Designing an antibody Fv against a Gimesia PRC-barrel protein

The target was a PRC-barrel domain-containing protein from Gimesia, possibly a single domain of it.

Target sequence: MNRPTATAELEERVASRNGDPHLRSVEEITGYKIQCMEESLGHVEDMIVDTESWSLRYLVIDTRNWLPGKKVIIAFDWITHFTWDDRKAHVDLTKSQVENAPEYDPRLPVNRAYEAQLYDFYGRPTYW

Starting Fv, numbered sequentially along each chain: VH: EVQLVESGGGLVQPGGSLRLSCAASGYDISEHGSHWVRQAPGKGLEWVGYNALYMNSANYNEKFKGRFTISSDKSKNTAYLQMNSLRAEDTAVYYCSRKNRFGVLAYWGQGTLVTVSS VL: DIQMTQSPSSLSASVGDRVTITCRASQAIYSRLAWYQQKPGKAPKLLIYSASSLQTGVPSRFSGSGSGTDFTLTISSLQPEDFATYYCQEYLSISLTFGQGTKVEIK

A model of the two together, with the target as the first chain:
Amino acid sequence: MNRPTATAELEERVASRNGDPHLRSVEEITGYKIQCMEESLGHVEDMIVDTESWSLRYLVIDTRNWLPGKKVIIAFDWITHFTWDDRKAHVDLTKSQVENAPEYDPRLPVNRAYEAQLYDFYGRPTYW
Amino acid sequence: EVQLVESGGGLVQPGGSLRLSCAASGYDISEHGSHWVRQAPGKGLEWVGYNALYMNSANYNEKFKGRFTISSDKSKNTAYLQMNSLRAEDTAVYYCSRKNRFGVLAYWGQGTLVTVSS
Amino acid sequence: DIQMTQSPSSLSASVGDRVTITCRASQAIYSRLAWYQQKPGKAPKLLIYSASSLQTGVPSRFSGSGSGTDFTLTISSLQPEDFATYYCQEYLSISLTFGQGTKVEIK
């Protein structure tokens, strides 16, 4: 049974009409789990910005509980959607892909050669 | 222009070994993985495996695990398919292939025929 | 591994016919599906990628549709040079899987 007040009904109608708002803080997304095809894996630890366009380019994924000692990055463009209630970023990647992906070393630059290898491995359209 | 040229095919006896080469030009193999796909006479396409210089280990179709090895030599810009313990059913045309910028196998060599027969 | 099932295995059609080939994946692959054409003695040629995107240089009579698990290649008006075998191929996973092929023969 609904227990609506005017405020609760408005919030439900707004969420139902538009879904989640388009704007979220970077801090809120930090810590979200990555939902692959099979299961959720690791969590968002950091983000990488393209300083030419000032767009968010990559999410840095901490995989400590699954792939100890390995960090990976995934392109922000590969996220299909977020689910805010369970704090997940959904991607159409497999567990096997992430297990075999080129490792991210935060001490090294993310240059075009590394990006080419990353996109070649995942089989995704390059943004460049 | 991207080009792939396979070589090293031929007649080999069952139980034998053969190494195929895929000479690449128009790109640096350190940035792209090399895929091998085979096709037995009158049959469909079958993915064999994939390796790249940026990977710690190759990925293989489980059907071939332990018998086939994919490697690369950056100095020659060439990928290899080492086939061991060959059987009659390994008779096929072997293609090497590379993904394009959209992530799809779009560059193919002409293929090289391997015949495994007594 | 993802299994790819093509239908039909073969078909005969006349020049000018509309030809439809279907491909079914054993699990969702979103739109990560390609179609290839192969003529005897030649390497496969990419026709369609991303389920519906036409590869450069491929005639507009070829089109692809579908998403998820069910995909279709359509040749709107079959030409003599379209006599070939057609393959679908998923590229979601590392272990790439081809359909078994559809041979298109001209009556």

Every structure and binding outcome here was computed rather than measured.

The first design put leucine in place of VH Ala52, a CDR-H2 residue with no steady target contact. Predicted affinity rose. Leucine packed against the target's Gln117, Asp120 and Phe121, all helical residues, while VH His35 gained a hydrogen bond to Asp120 and VH Tyr54 moved off Asp120 and Pro102. The larger nonpolar side chain probably filled space that alanine left empty. This became the working design.

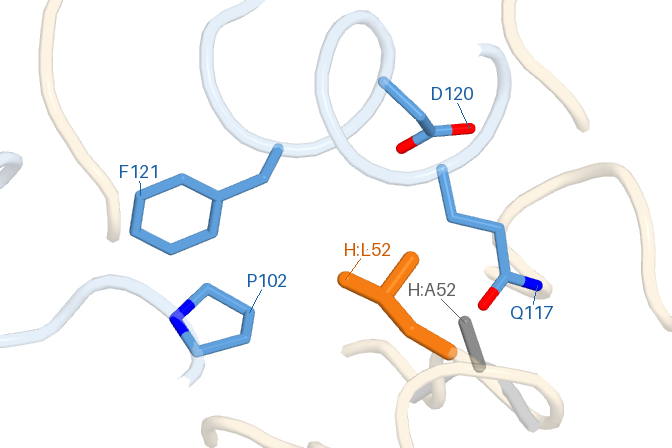
Leucine (orange) in place of VH Ala52 (gray) near target Gln117, Asp120 and Phe121 (blue), with the old binder laid onto the new pose. Only one of the repeated predictions is pictured each time, with dashes for its possible hydrogen bonds; the discussion ignores those that don't recur across predictions.

The next design had valine in place of VH His32, aspartate in place of VL Arg32 and serine in place of VL Leu92. On the target, the histidine had made a backbone hydrogen bond with Gln117, the arginine had bonded to Gly123's backbone near the like-charged Arg124, and the leucine had touched Met37, Thr94 and Gln97. The variant performed worse in prediction than the working design and was dropped. Valine packed on Asp120, serine kept only a backbone bond with Thr94, and aspartate made no steady contact. The lost contacts may have outweighed any relief of charge repulsion.

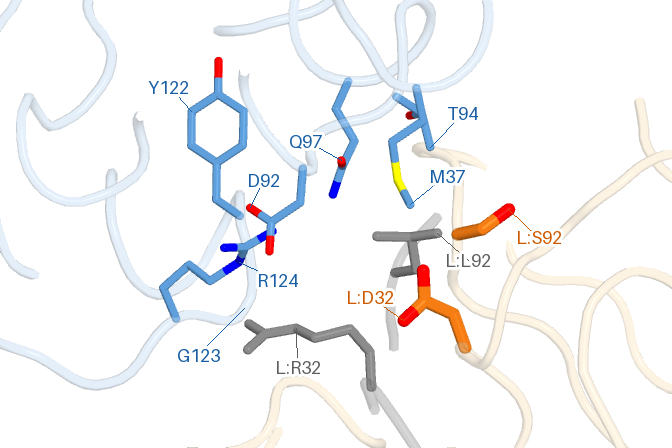
Serine in place of VL Leu92 and aspartate in place of VL Arg32, with target Met37, Thr94, Gln97, Gly123 and Arg124.

Alanine was tried in place of VH Tyr54, which hydrogen-bonded to target Asn111, packed on Ala113 and Tyr114, and made a backbone bond with Gln117. Modelled binding fell, so tyrosine stayed. Alanine still touched Ala113 and Gln117 but could not reach Asn111 or Tyr114, a loss that may have mattered in this version of the loop.

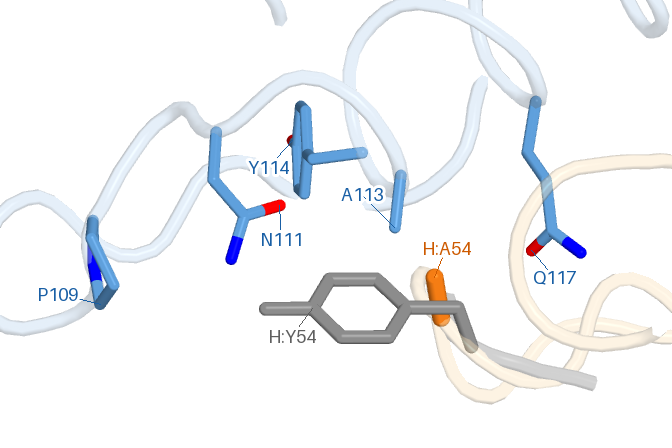
Alanine in place of VH Tyr54, with target Asn111, Ala113, Tyr114 and Gln117.

Three adjacent substitutions followed: isoleucine in place of VH Leu52, arginine in place of VH Leu53 and threonine in place of VH Tyr54. All three old residues had touched target Gln117, with Leu52 also covering Asp120 and Phe121, and Tyr54 reaching Asn111, Ala113 and Tyr114. In silico, affinity dropped sharply, and the design was discarded. Isoleucine touched only Phe121, the other two made no steady contact, and CDR-H1 lost its backbone bonds with Gln117. Both loops seemed to have loosened their hold on the helix.

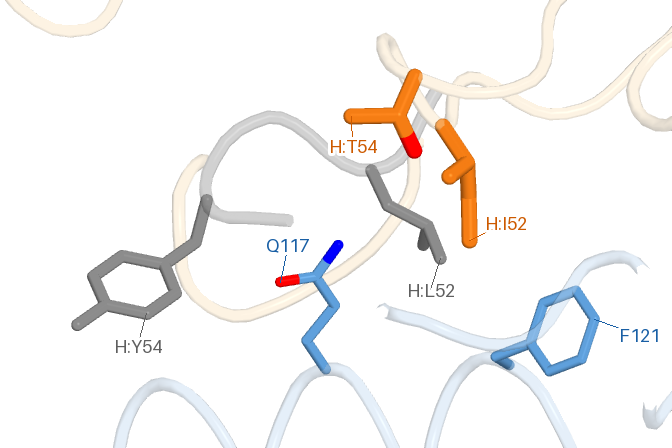
Threonine in place of VH Tyr54 and isoleucine in place of VH Leu52 near target Gln117 and Phe121, with the old binder laid onto the new pose.

Another design put serine in place of VH Tyr50, valine in place of VH Leu53 and arginine in place of VL Leu92. Tyr50 had rested on target Phe121, Leu53 had made a backbone bond with Gln117, and Leu92 had touched Met37, Thr94 and Gln97. Next to the working design, it was predicted to bind about equally well and was not kept. Serine lost Phe121, and valine kept the backbone bond. Arginine left Met37 and formed a salt bridge with target Asp92, but lay near the positive Arg124. Gains and losses may have cancelled.

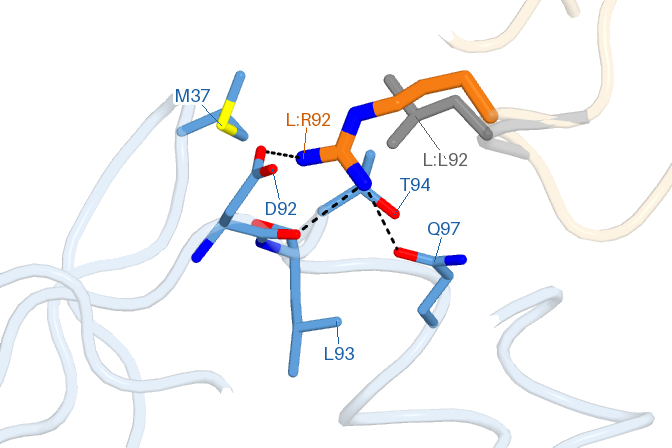
Arginine in place of VL Leu92, with target Met37, Asp92, Leu93, Thr94 and Gln97.

Next came glycine in place of VH Leu52, tyrosine in place of VH Asn59 and threonine in place of VL Arg32. Leu52 had covered target Gln117, Asp120 and Phe121, Asn59 had grazed Asn100 and Phe121, and Arg32 had bonded to Gly123's backbone. Predicted affinity fell steeply, and the design was set aside. It could not be placed reliably on the target, so its contacts were unknown. Removing the leucine side chain was one plausible cause.

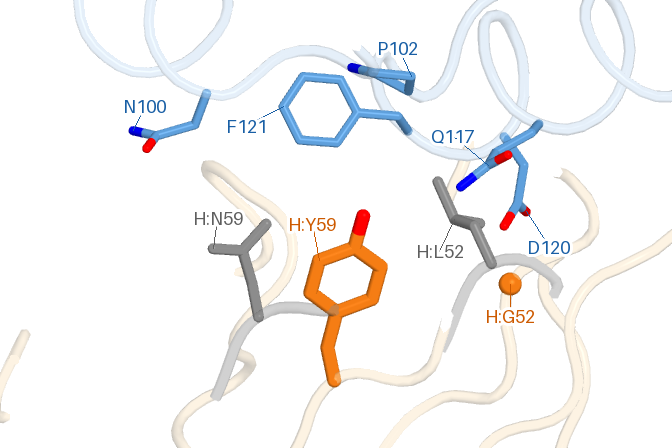
Glycine in place of VH Leu52 and tyrosine in place of VH Asn59, with target Asn100, Gln117, Asp120 and Phe121.

Valine in place of VH Leu52 was then combined with valine in place of VH Met55 and alanine in place of VH Gly103. Beside Leu52's patch on the helix, Met55 had packed on target Pro102, Tyr114, Gln117 and Leu118, while Gly103 had only brushed Gly123 and Arg124. The variant performed far worse in prediction and was dropped. Its binding position was uncertain, but the short valines may have lacked the reach of the residues they replaced.

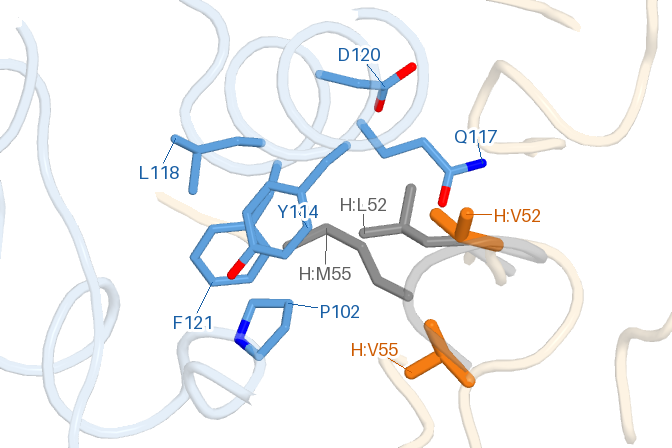
Valines in place of VH Met55 and Leu52 near target Pro102, Tyr114, Gln117 and Phe121, with the variant laid onto the earlier pose.

Asparagine was tried in place of VH Gly33, with aspartate in place of VH Tyr54 and glycine in place of VH Ser57. Gly33 had made a backbone bond with target Asp120, Tyr54 had spanned Asn111, Ala113, Tyr114 and Gln117, and Ser57 had touched Pro102. Modelled binding dropped greatly, and the working design stood. No dependable pose emerged. Crowding near Asp120 or a charge against the Ala113 and Tyr114 surface could have contributed.

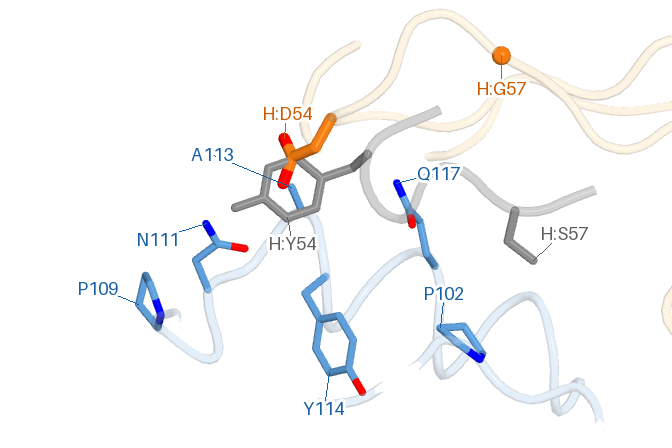
Aspartate in place of VH Tyr54 and glycine in place of VH Ser57, with target Pro102, Asn111, Ala113 and Tyr114.

Serine in place of VH Tyr54 was joined by leucines in place of VH Arg101 and VH Phe102, both in CDR-H3. Tyr54 had lain by target Asn111, Ala113 and Tyr114, Arg101 had hydrogen-bonded to Thr126 and Trp128, and Phe102 had skimmed Gly123 through Pro125. In silico, affinity was much lower, and the design was discarded. Its placement was unresolved. Leucine's side chain cannot form arginine's hydrogen bonds, which may have been part of the cost.

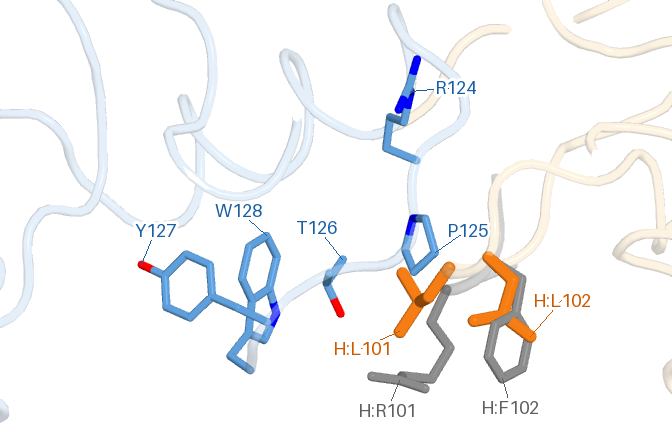
Leucines in place of VH Arg101 and Phe102, with target Arg124 through Trp128.

A further design had serine in place of VH Leu52, histidine in place of VH Leu53 and leucine in place of VH Tyr54, the stretch that lay along the target from Asn111 to Phe121. It was predicted to bind far worse than the working design and was not kept. With no trustworthy pose, one could only suspect that small, polar serine replaced Leu52's packing poorly.

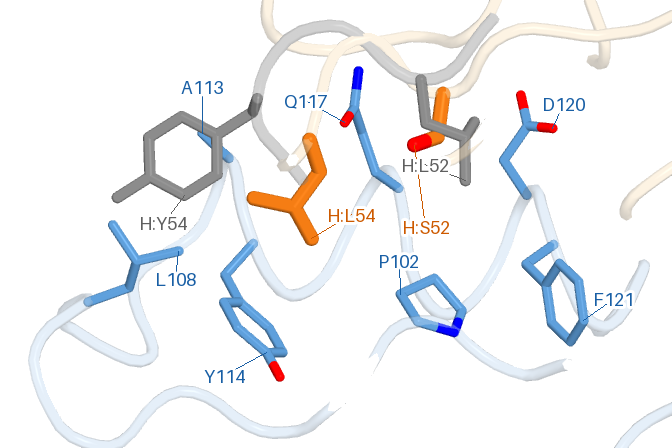
Leucine in place of VH Tyr54 and serine in place of VH Leu52 near target Tyr114, Gln117, Asp120 and Phe121, with the variant laid onto the earlier pose.

The binder then received proline in place of VH Leu53, whose only contact was a backbone bond with target Gln117. Predicted affinity rose. Proline, which has no backbone NH to donate, packed on Gln117 instead. VH Glu31 took over from VH His32 in bonding to Gln117, and VH Tyr54 gained a hydrogen bond to the backbone of target Pro109. Proline's ring may have held CDR-H2 in a shape suited to the helix. This became the working design.

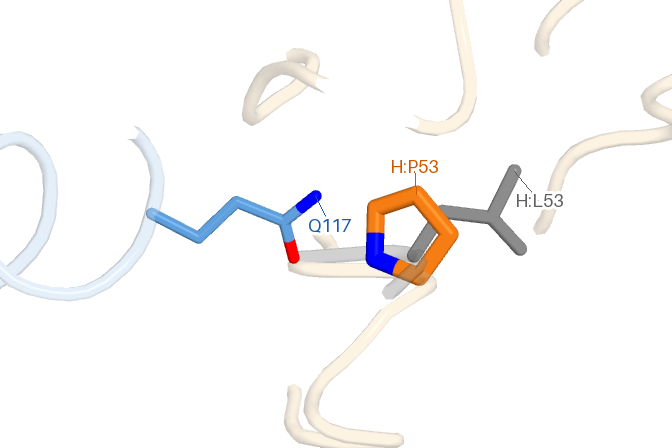
Proline in place of VH Leu53, with target Gln117.

With that proline present, alanine was put back in place of VH Leu52, which now packed on target Gln117 and Asp120. The variant performed worse in prediction, so leucine stayed. Alanine touched only Gln117, and VL Arg32 lost its bond to Gly123. This lone substitution supported the inference that leucine's bulk mattered here.

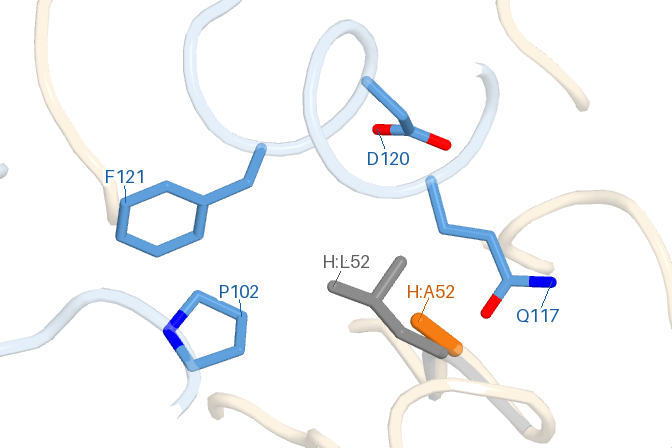
Alanine in place of VH Leu52, with target Gln117, Asp120 and Phe121.

Alanine was tried again in place of VH Tyr54, which now touched target Leu108, Pro109, Asn111, Ala113, Tyr114 and Gln117. Modelled binding held about steady, and the working design kept tyrosine. Alanine retained only the Ala113 contact and the backbone bond with Gln117, so the contacts did not explain the result. Since the same substitution had hurt before Pro53 arrived, the stiffer loop perhaps depended less on the tyrosine.

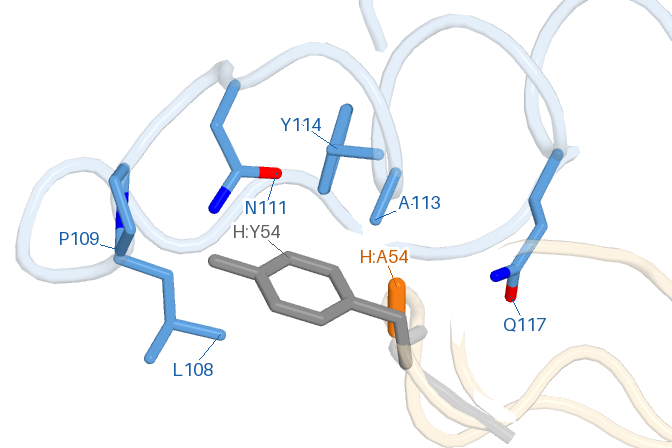
Alanine in place of VH Tyr54, with target Leu108, Pro109, Asn111, Ala113 and Tyr114.

The next design put valine in place of VH Ile29, leucine in place of VH Met55 and threonine in place of VL Tyr30. Ile29 had made no steady contact, Met55 had packed on target Pro102, Tyr114, Gln117 and Leu118, and Tyr30 had rested on Met37. In silico, affinity rose, and all three were kept. Valine remained out of contact, leucine held methionine's partners except Leu118, and threonine touched both Met37 and Asp92. Two hydrogen bonds were lost elsewhere, so the contacts gave no clear reason for the gain, and no single substitution could be credited.

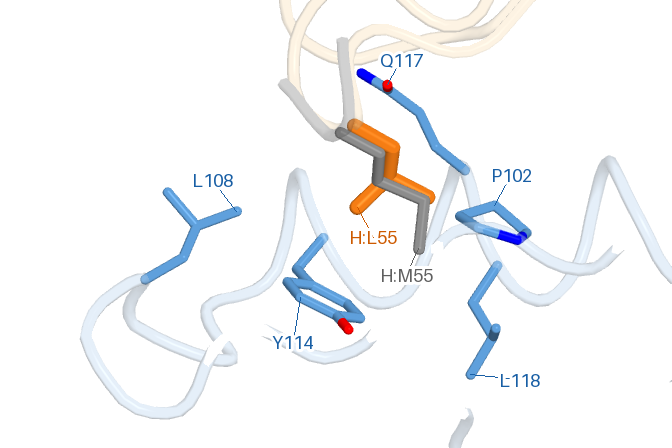
Leucine in place of VH Met55, with target Pro102, Tyr114, Gln117 and Leu118.

That design was the best overall, with a confidently modelled interface and far better predicted binding than the start. It carried VH Val29, Leu52, Pro53 and Leu55, and VL Thr30.

Final sequence: VH: EVQLVESGGGLVQPGGSLRLSCAASGYDVSEHGSHWVRQAPGKGLEWVGYNLPYLNSANYNEKFKGRFTISSDKSKNTAYLQMNSLRAEDTAVYYCSRKNRFGVLAYWGQGTLVTVSS VL: DIQMTQSPSSLSASVGDRVTITCRASQAITSRLAWYQQKPGKAPKLLIYSASSLQTGVPSRFSGSGSGTDFTLTISSLQPEDFATYYCQEYLSISLTFGQGTKVEIK

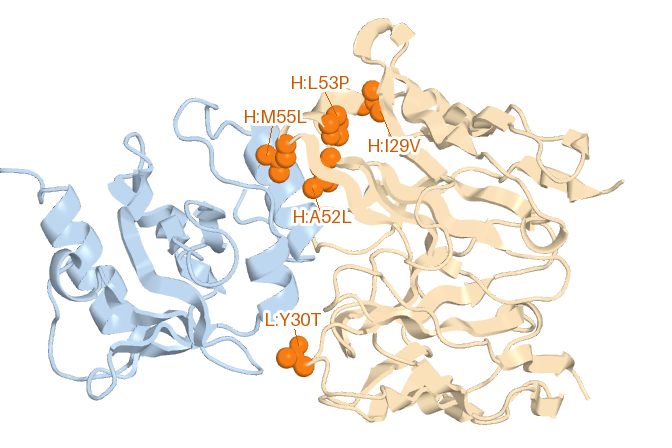
The whole final complex, target pale blue and binder pale orange, with side chains that differ from the start as orange spheres.

The predictions favored a close fit of CDR-H2 against the target helix bearing Tyr114, Gln117, Asp120 and Phe121. Leucine at VH 52 and proline at VH 53 had the clearest support, each tested alone. A long nonpolar side chain at VH 55 covered Pro102 and Tyr114, while tyrosine at VH 54 mattered less once the proline was present. In the best model, Gln117 drew backbone bonds from CDR-H1 and CDR-H2, and Asp120 took a hydrogen bond from VH His35 and a salt bridge from VH Lys99. At the edges, VH Arg101 paired backbones with Thr126, and nonpolar VL Leu92 and Ile94 covered Met37 and Phe121 respectively, though none was tested alone. The predictions argued against alanine at VH 52. Glycine, serine, valine and isoleucine there, like wholesale replacement of VH 52 to 54, also looked worth avoiding, although those came only in combined substitutions.